Side-chain recognition at the surface of a STAS domain

The binder covered a mostly helical surface of a STAS domain-containing protein from Nonomuraea, where leucine, isoleucine and valine side chains lay among serines, threonines and basic residues. It was an 85-residue minibinder that met this surface mainly through its third and fourth helices. None of the designs was made or tested, and all structures and binding effects are predictions.

Target sequence: MLRVTVRRDRSAVVVALKGELDLHTQPLAEDAFAQVLTETAPHPSGVIADLSELTFCDSTGLSALISARHRLAADGRPLVLAGVHDRVTQVLSLTGLDRVFGCYATVAEAASALDQDG

Starting binder sequence: SPERYESIAEILRALREALREVERGNEEARERVYYLLMQLAEEIDDDEEFADVIREKAEEFRKGGSVEAIRYLIDIAEFYRRRRQ

This is the structural model for those sequences.
Amino acid sequence: MLRVTVRRDRSAVVVALKGELDLHTQPLAEDAFAQVLTETAPHPSGVIADLSELTFCDSTGLSALISARHRLAADGRPLVLAGVHDRVTQVLSLTGLDRVFGCYATVAEAASALDQDG
Amino acid sequence: SPERYESIAEILRALREALREVERGNEEARERVYYLLMQLAEEIDDDEEFADVIREKAEEFRKGGSVEAIRYLIDIAEFYRRRRQ
Repeated sequence: MLRVTVRRDRSAVVVALKGELDLHTQPLAEDAFAQVLTETAPHPSGVIADLSELTFCDSTGLSALISARHRLAADGRPLVLAGVHDRVTQVLSLTGLDRVFGCYATVAEAASALDQDG
Repeated sequence: SPERYESIAEILRALREALREVERGNEEARERVYYLLMQLAEEIDDDEEFADVIREKAEEFRKGGSVEAIRYLIDIAEFYRRRRQ
């Protein structure tokens, strides 16, 4: 089971993923990221995938996050990960994808990173 | 000359098949997995960071690296294929 919520946090949008992200549940995550792409006022500085309550994520789940990253980047919006914990960290490290995502311990840290003038 | 596939879909099908052979104990199939991963990386032209990850994992796999890592990358690349259609 996966529950997905979308909220604004100042200039960023937070997509919180709670439960299991896999082949069966990944459409819920895809729908949430698509919602962000269609809601533009005010334009977010970036999107934070909050993984702090994610209890399972396999390669299919990672594929969904990578696809979201690509679609958001095409619209000028970065996607970063927050709340990455042991299970997700293991999969990211195993695949080498920890070098593809910006990863932060907390939503607050991710939000601060997105607010920086580069 | 090495076998060259025309599409990501064909490469991924061959990868799954070759990976199964390694799982069955056919260590010679590791070279075929390596070659197919390098072809896959060439076909990923819109994400050089991901292509670099694939190349790195191909080198590790050739030297006895993780079957599980390759399985994850195949699934991720399948998502790339579907998006490009």

Every swap was in the binder, and each trial was compared with the running best, initially the starting design.

Trial 1 combined p.Phe50Tyr in helix 3 with p.Ile76Leu in helix 4. Phe50 had touched target Leu97, and Ile76 target Leu62, Ser63, Ile66 and Leu97. Predicted affinity decreased. Tyr50 kept its contact, but Leu76 traded target Ile66 and Leu97 for Ser59 and Thr95, suggesting that leucine's different branching fitted this hydrophobic patch less well.

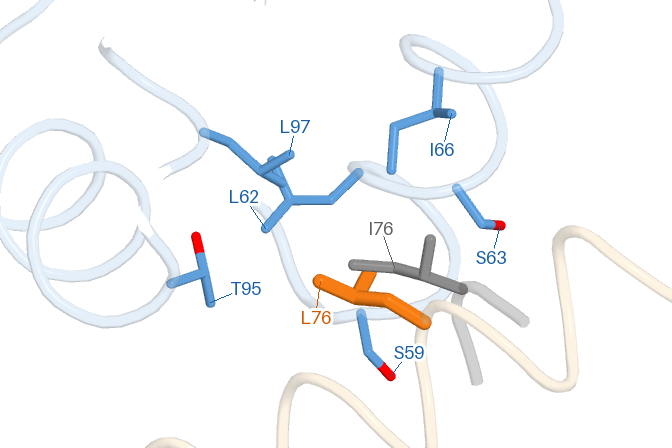
The p.Ile76Leu swap near target Leu62, Ile66 and Leu97, with the old side chain gray, the new one orange and target residues blue. The close-ups each come from a single predicted structure, whose polar contacts are dashed; the discussion ignores those that don't recur across predictions.

Trial 2 paired p.Lys57Phe in helix 3 with p.Phe79Gln in helix 4. Lys57 had hydrogen-bonded to the backbone of target Leu94 and touched Thr95; Phe79 had rested against target Gln26, Ser63 and Ser67. The variant was predicted to bind much more weakly. It could not be placed reliably, although phenylalanine's inability to replace the lysine's hydrogen bond may have mattered.

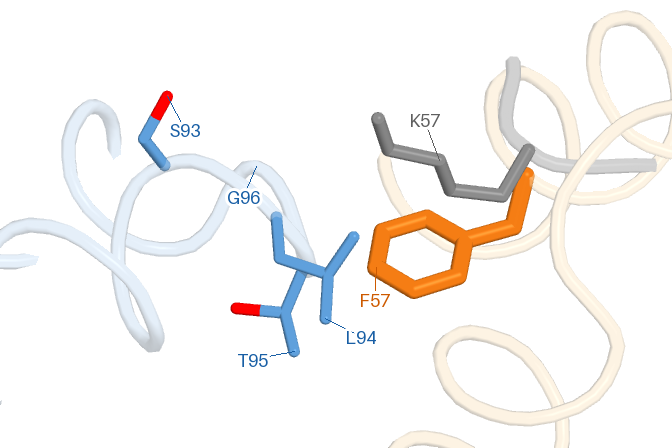
The p.Lys57Phe swap beside target Leu94 and Thr95, laid onto the earlier design's pose.

In trial 3, p.Val33Ile changed a helix 2 residue without lasting target contact, and p.Ala69Ser a helix 4 residue touching target Leu94. The pair was expected to reduce affinity. Ile33 stayed off the interface and Ser69 still met the leucine, so the contacts offered little explanation; a hydroxyl may have suited that nonpolar neighbor poorly.

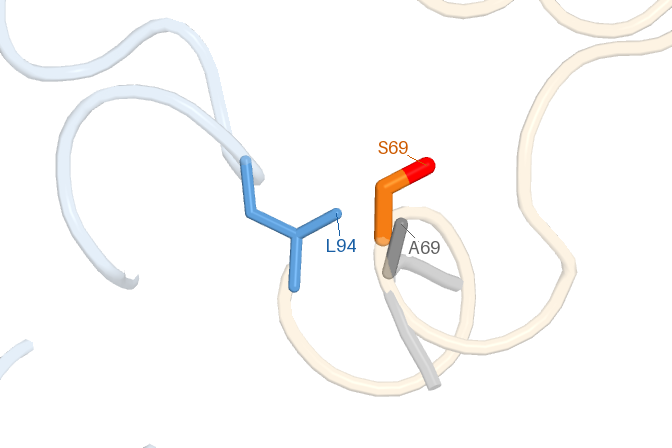
The p.Ala69Ser swap next to target Leu94.

Trial 4 introduced p.Ile76Arg and p.Tyr80Thr in helix 4. Ile76 had occupied the hydrophobic patch, with Tyr80 against target Ile66 and His70. Predicted affinity decreased sharply, and no dependable binding arrangement emerged. Burying a charge while shrinking the neighboring aromatic residue plausibly disrupted the packing.

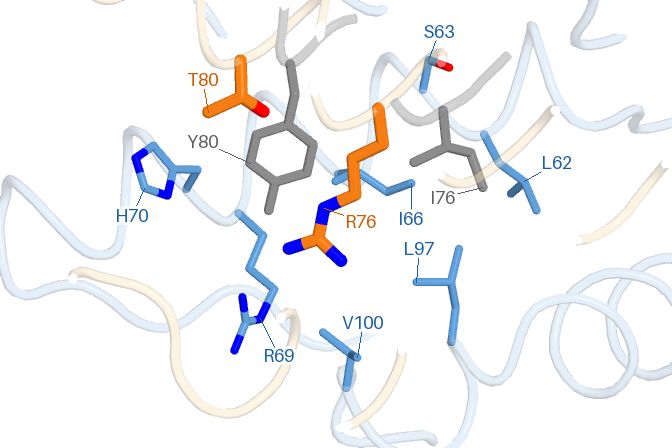
The p.Ile76Arg and p.Tyr80Thr swaps near target Leu62, Ile66 and His70.

Trial 5 joined p.Asp47Glu, in the loop before helix 3, to p.Leu73Gln in helix 4. Asp47 had formed a salt bridge with target Arg69 and touched His70, while Leu73 had grazed target Thr95. This design was predicted to bind more weakly. Gln73 hydrogen-bonded to the backbone of target Thr95, but Glu47 lost the bridge and only brushed His70, perhaps because it was too long for the site.

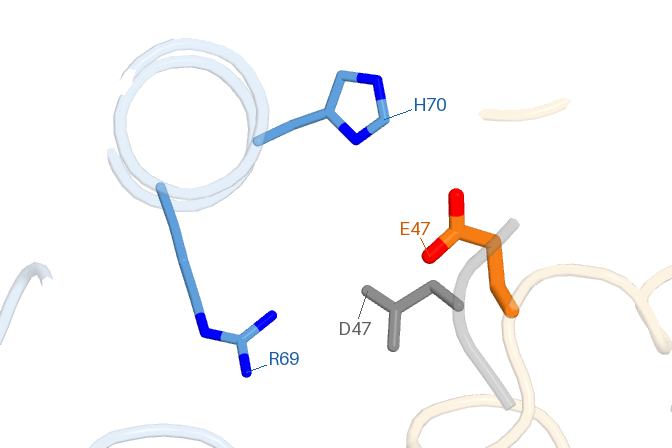
The p.Asp47Glu swap beside target Arg69 and His70.

Trial 6 tested p.Lys57Leu and p.Arg71Gln. Lys57 had bonded to the backbone of target Leu94, whereas binder Arg71, in helix 4, had no persistent partner. Predicted affinity decreased. Gln71 also stayed clear of the target, and Leu57 only skimmed target Leu94 and Thr95, making the lost hydrogen bond the likelier cause.

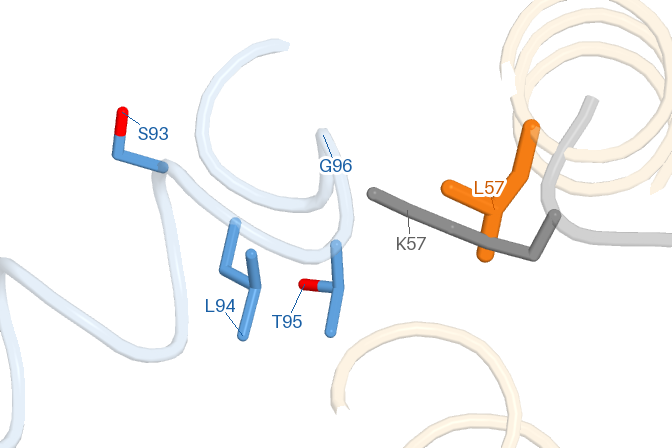
The p.Lys57Leu swap near target Leu94 and Thr95.

In trial 7, p.Asp47Phe and p.Lys57Phe replaced the partners of target Arg69 and the Leu94 backbone, respectively. The swaps were expected to reduce affinity. The binder's placement was uncertain, but neither aromatic ring could have reproduced the original polar interaction.

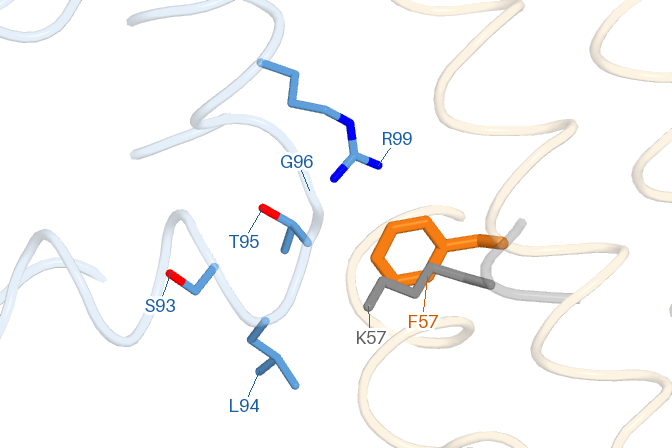
The p.Lys57Phe swap near target Leu94, Thr95 and Gly96.

Trial 8 combined p.Leu73Gln with p.Asp75Gly in helix 4. Leu73 had lain at the edge of target Thr95, and Asp75 had hydrogen-bonded to target Ser59. Predicted affinity was essentially unchanged, and the starting design remained the running best. Gln73 again bonded to the backbone of target Thr95, while Gly75 made only faint contact. Either the changes offset one another or neither mattered much.

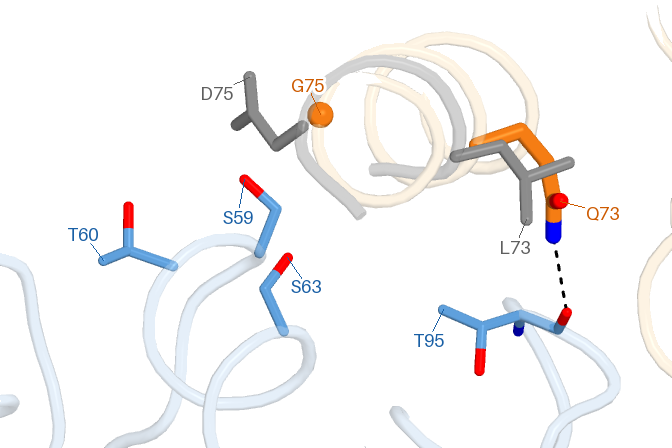
The p.Asp75Gly and p.Leu73Gln swaps near target Ser59 and Thr95.

Trial 9 made p.Phe79Tyr and p.Arg83Leu, late in helix 4. Phe79 had touched target Gln26, Ser63 and Ser67, and Arg83 target His70. The variant was predicted to bind about as tightly and was not kept. Tyr79 hydrogen-bonded to target Gln26 and Glu30, while Leu83 made only glancing contacts. Such peripheral bonds may have gained little over bonds to water.

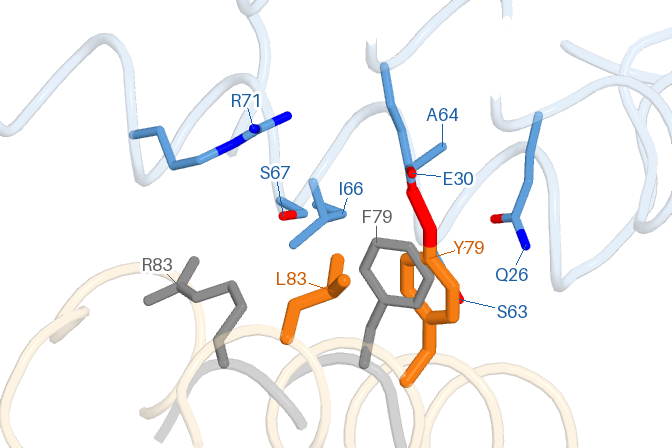
The p.Phe79Tyr and p.Arg83Leu swaps near target Gln26, Glu30 and Ser67.

Trial 10 paired p.Asp47Asn with p.Tyr72Leu in helix 4. Asp47 had met target Arg69 and His70, and Tyr72 had stretched across target Asp58, Ser59, Val91, Leu94 and Thr95. Predicted affinity increased greatly, and both swaps entered the running best. Asn47 kept target His70 without the salt bridge, and Leu72 kept only target Val91, Leu94 and Thr95. Elsewhere, binder Glu49 reached target Val100 and binder Val53 moved onto target Leu97. The smaller leucine may have let the helices settle more closely, though neither swap was tested alone.

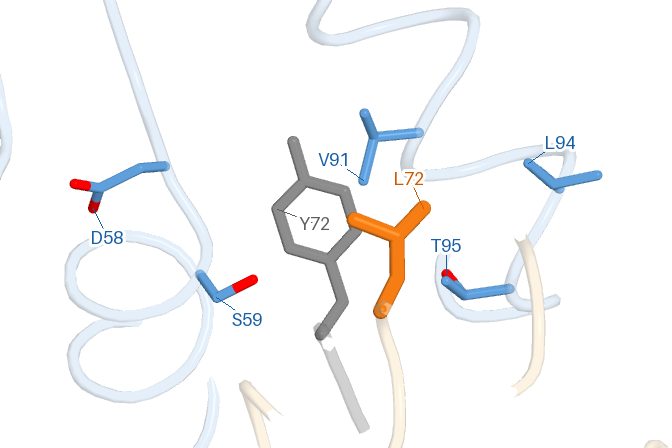
The p.Tyr72Leu swap among target Ser59, Val91, Leu94 and Thr95.

Trial 11 introduced p.Phe79Tyr and p.Arg83His. In the new running best, Phe79 lay against target Ser59 and Thr60, while Arg83 formed a salt bridge with target Glu30 and hydrogen bonds to Gln26, Ser63 and the Thr60 backbone. The pair was expected to reduce affinity. Tyr79 preserved its contacts, but His83 scarcely reached target Gln26 and Glu30, apparently giving up the polar network without supplying packing in its place.

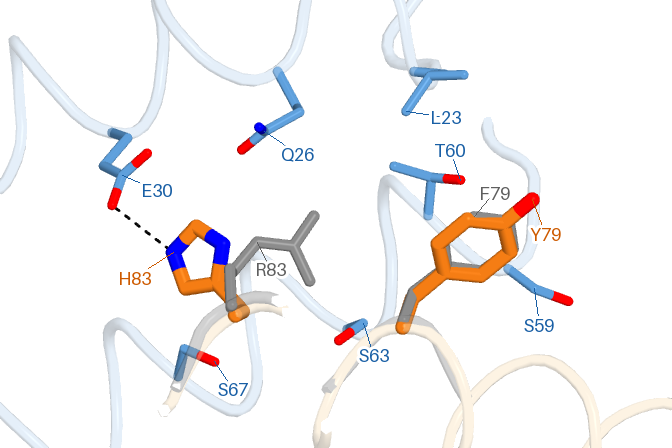
The p.Arg83His and p.Phe79Tyr swaps near target Gln26, Glu30 and Thr60.

In trial 12, p.Glu56Arg in helix 3 accompanied p.Arg83Leu. Glu56 had formed a salt bridge with target Arg99, and Arg83 had held its network around target Glu30. The design was predicted to bind more tightly, and both swaps were carried forward. Leu83 now nestled against target Ser63 and Ala64, a nonpolar fit absent in trial 9 that may explain the difference. Arg56 brought a like charge close to target Arg99, so its contacts did not explain the gain.

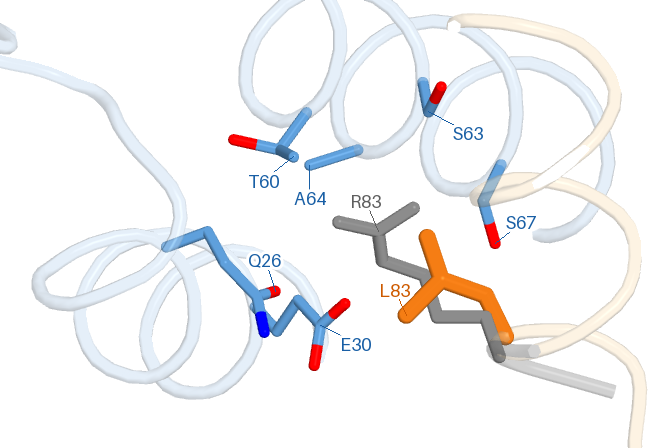
The p.Arg83Leu swap beside target Ser63 and Ala64.

Trial 13 tested p.Glu49Pro in helix 3 and p.Leu72Glu. Glu49 had formed a salt bridge with target Arg69 and touched Val100; Leu72 had covered target Val91, Leu94 and Thr95. Predicted affinity decreased steeply, with no trustworthy model of the complex. Proline removed the bridging charge and glutamate put a charge at a largely nonpolar site, so either could have been responsible.

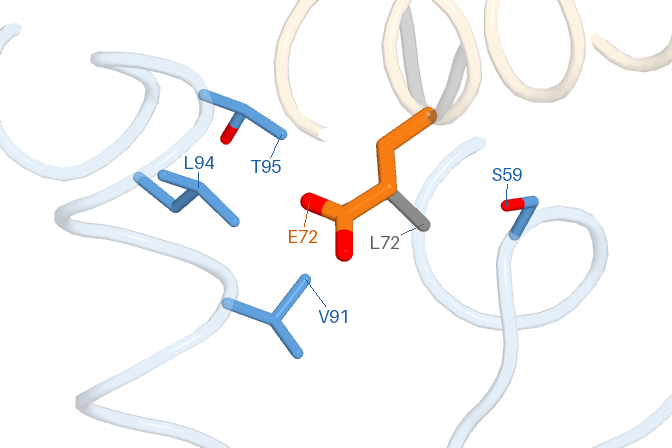
The p.Leu72Glu swap near target Val91, Leu94 and Thr95, laid onto the earlier design's pose.

Trial 14 combined p.Phe79Tyr with p.Leu83Phe. Phe79 had been touching target Leu23, Gln26, Thr60 and Ser63, and Leu83 target Ser63 and Ala64. Predicted affinity hardly changed, and neither swap was retained. Tyr79 shifted to target Ser59 and Thr60, while Phe83 covered Gln26, Thr60 and Ser63. This edge seemed to accept more than one nonpolar arrangement.

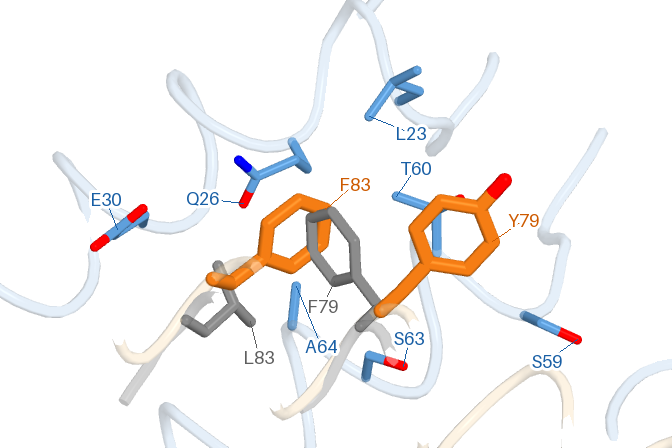
The p.Leu83Phe and p.Phe79Tyr swaps near target Gln26, Thr60 and Ser63.

Trial 15 made p.Val53Gln in helix 3 and p.Ile76Met. Val53 had leaned on target Leu97, and Ile76 on target Ser59, Leu62 and Ser63. The variant was predicted to bind far more weakly. Its position on the target was unresolved; exchanging compact, branched side chains for longer, flexible ones may have loosened the central packing.

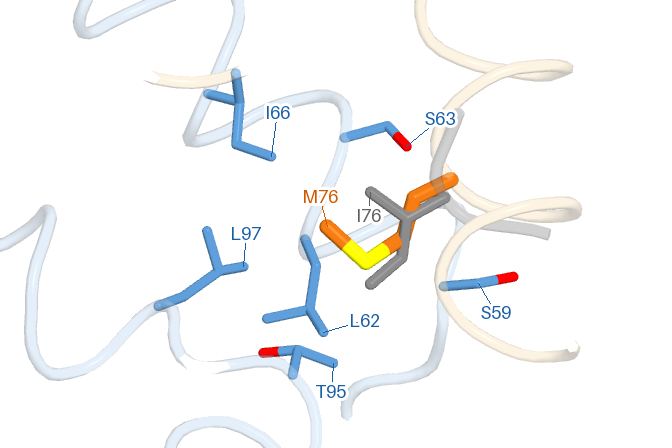
The p.Ile76Met swap near target Ser59, Leu62 and Ser63.

Trial 16 paired p.Ala69Val with p.Ile76Gln, altering the residues against target Leu94 and Leu62, respectively. These swaps were expected to reduce affinity greatly. No reliable pose was found. Valine may have crowded the interface, and glutamine may have been too polar for the isoleucine's site.

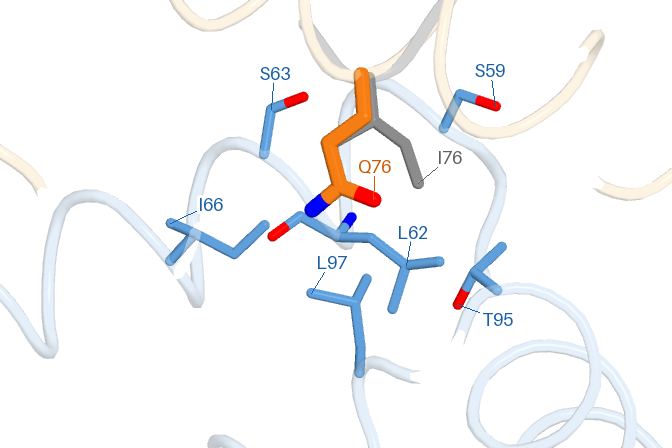
The p.Ile76Gln swap near target Leu62 and Ser63, laid onto the earlier design's pose.

Trial 17 introduced p.Phe79Gly and p.Arg84Glu, near the end of helix 4. Phe79 had covered target Leu23, Gln26, Thr60 and Ser63, while Arg84 had no consistent contact. Predicted affinity increased, and both swaps joined the running best. Gly79 only grazed target Ser63, but Glu84 hydrogen-bonded to target Ser67 and formed a salt bridge with target Arg71. The complementary charge probably helped, although removing the ring may also have contributed.

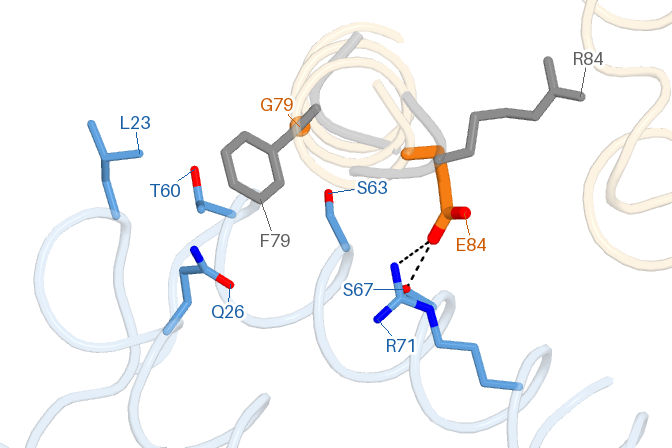
The p.Phe79Gly and p.Arg84Glu swaps near target Ser63, Ser67 and Arg71.

Trial 18 combined p.Lys57Trp with p.Glu68Trp in helix 4. Lys57 had retained its bond to the backbone of target Leu94, a residue Glu68 only brushed. The design was predicted to bind much more weakly. Trp57 touched that leucine and bonded instead to the backbone of target Thr95, while Trp68 found no lasting partner. Binder Phe50 and Val53 both lost target Leu97, suggesting that the added bulk displaced helix 3.

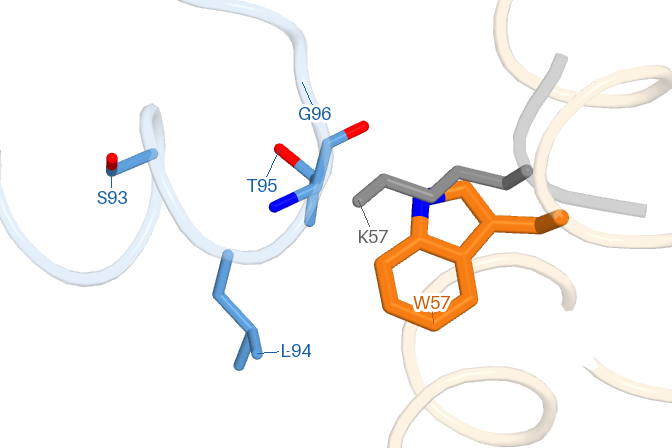
The p.Lys57Trp swap beside target Leu94 and Thr95.

The best design overall came from trial 17 and carried p.Asp47Asn, p.Glu56Arg, p.Tyr72Leu, p.Phe79Gly, p.Arg83Leu and p.Arg84Glu. Its interface was modelled with confidence, and it was predicted to bind far more tightly than the starting design.

Final binder sequence: SPERYESIAEILRALREALREVERGNEEARERVYYLLMQLAEEIDDNEEFADVIRRKAEEFRKGGSVEAIRLLIDIAEGYRRLEQ

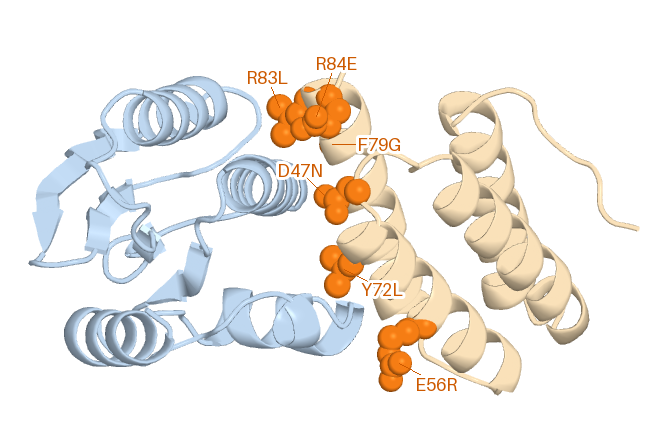
The final complex, with the target pale blue, the binder pale orange and side chains that differ from the start as orange spheres.

For this target, the predictions favored a closely fitted nonpolar center: binder Leu72 against target Val91, Leu94 and Thr95, binder Ile76 against target Leu62, and binder Ala69 beside target Leu94. Binder Phe50 and Val53 covered target Leu97, and binder Tyr80 covered target Ile66. Around this center, the favored design had binder Lys57 bonding to the backbone of target Leu94, and acidic side chains at binder positions 49 and 84 facing target Arg69 and Arg71. It also had asparagine at binder position 47 and a nonpolar residue at 83, and needed no ring at 79.

The predictions argued against charged or polar residues at binder positions 72 and 76, even conservative replacements for Ile76, and hydrophobic replacements for Lys57. Because the swaps came in pairs, these preferences remained inferences, best supported at positions 57 and 76, where every replacement tried accompanied a decrease in predicted affinity.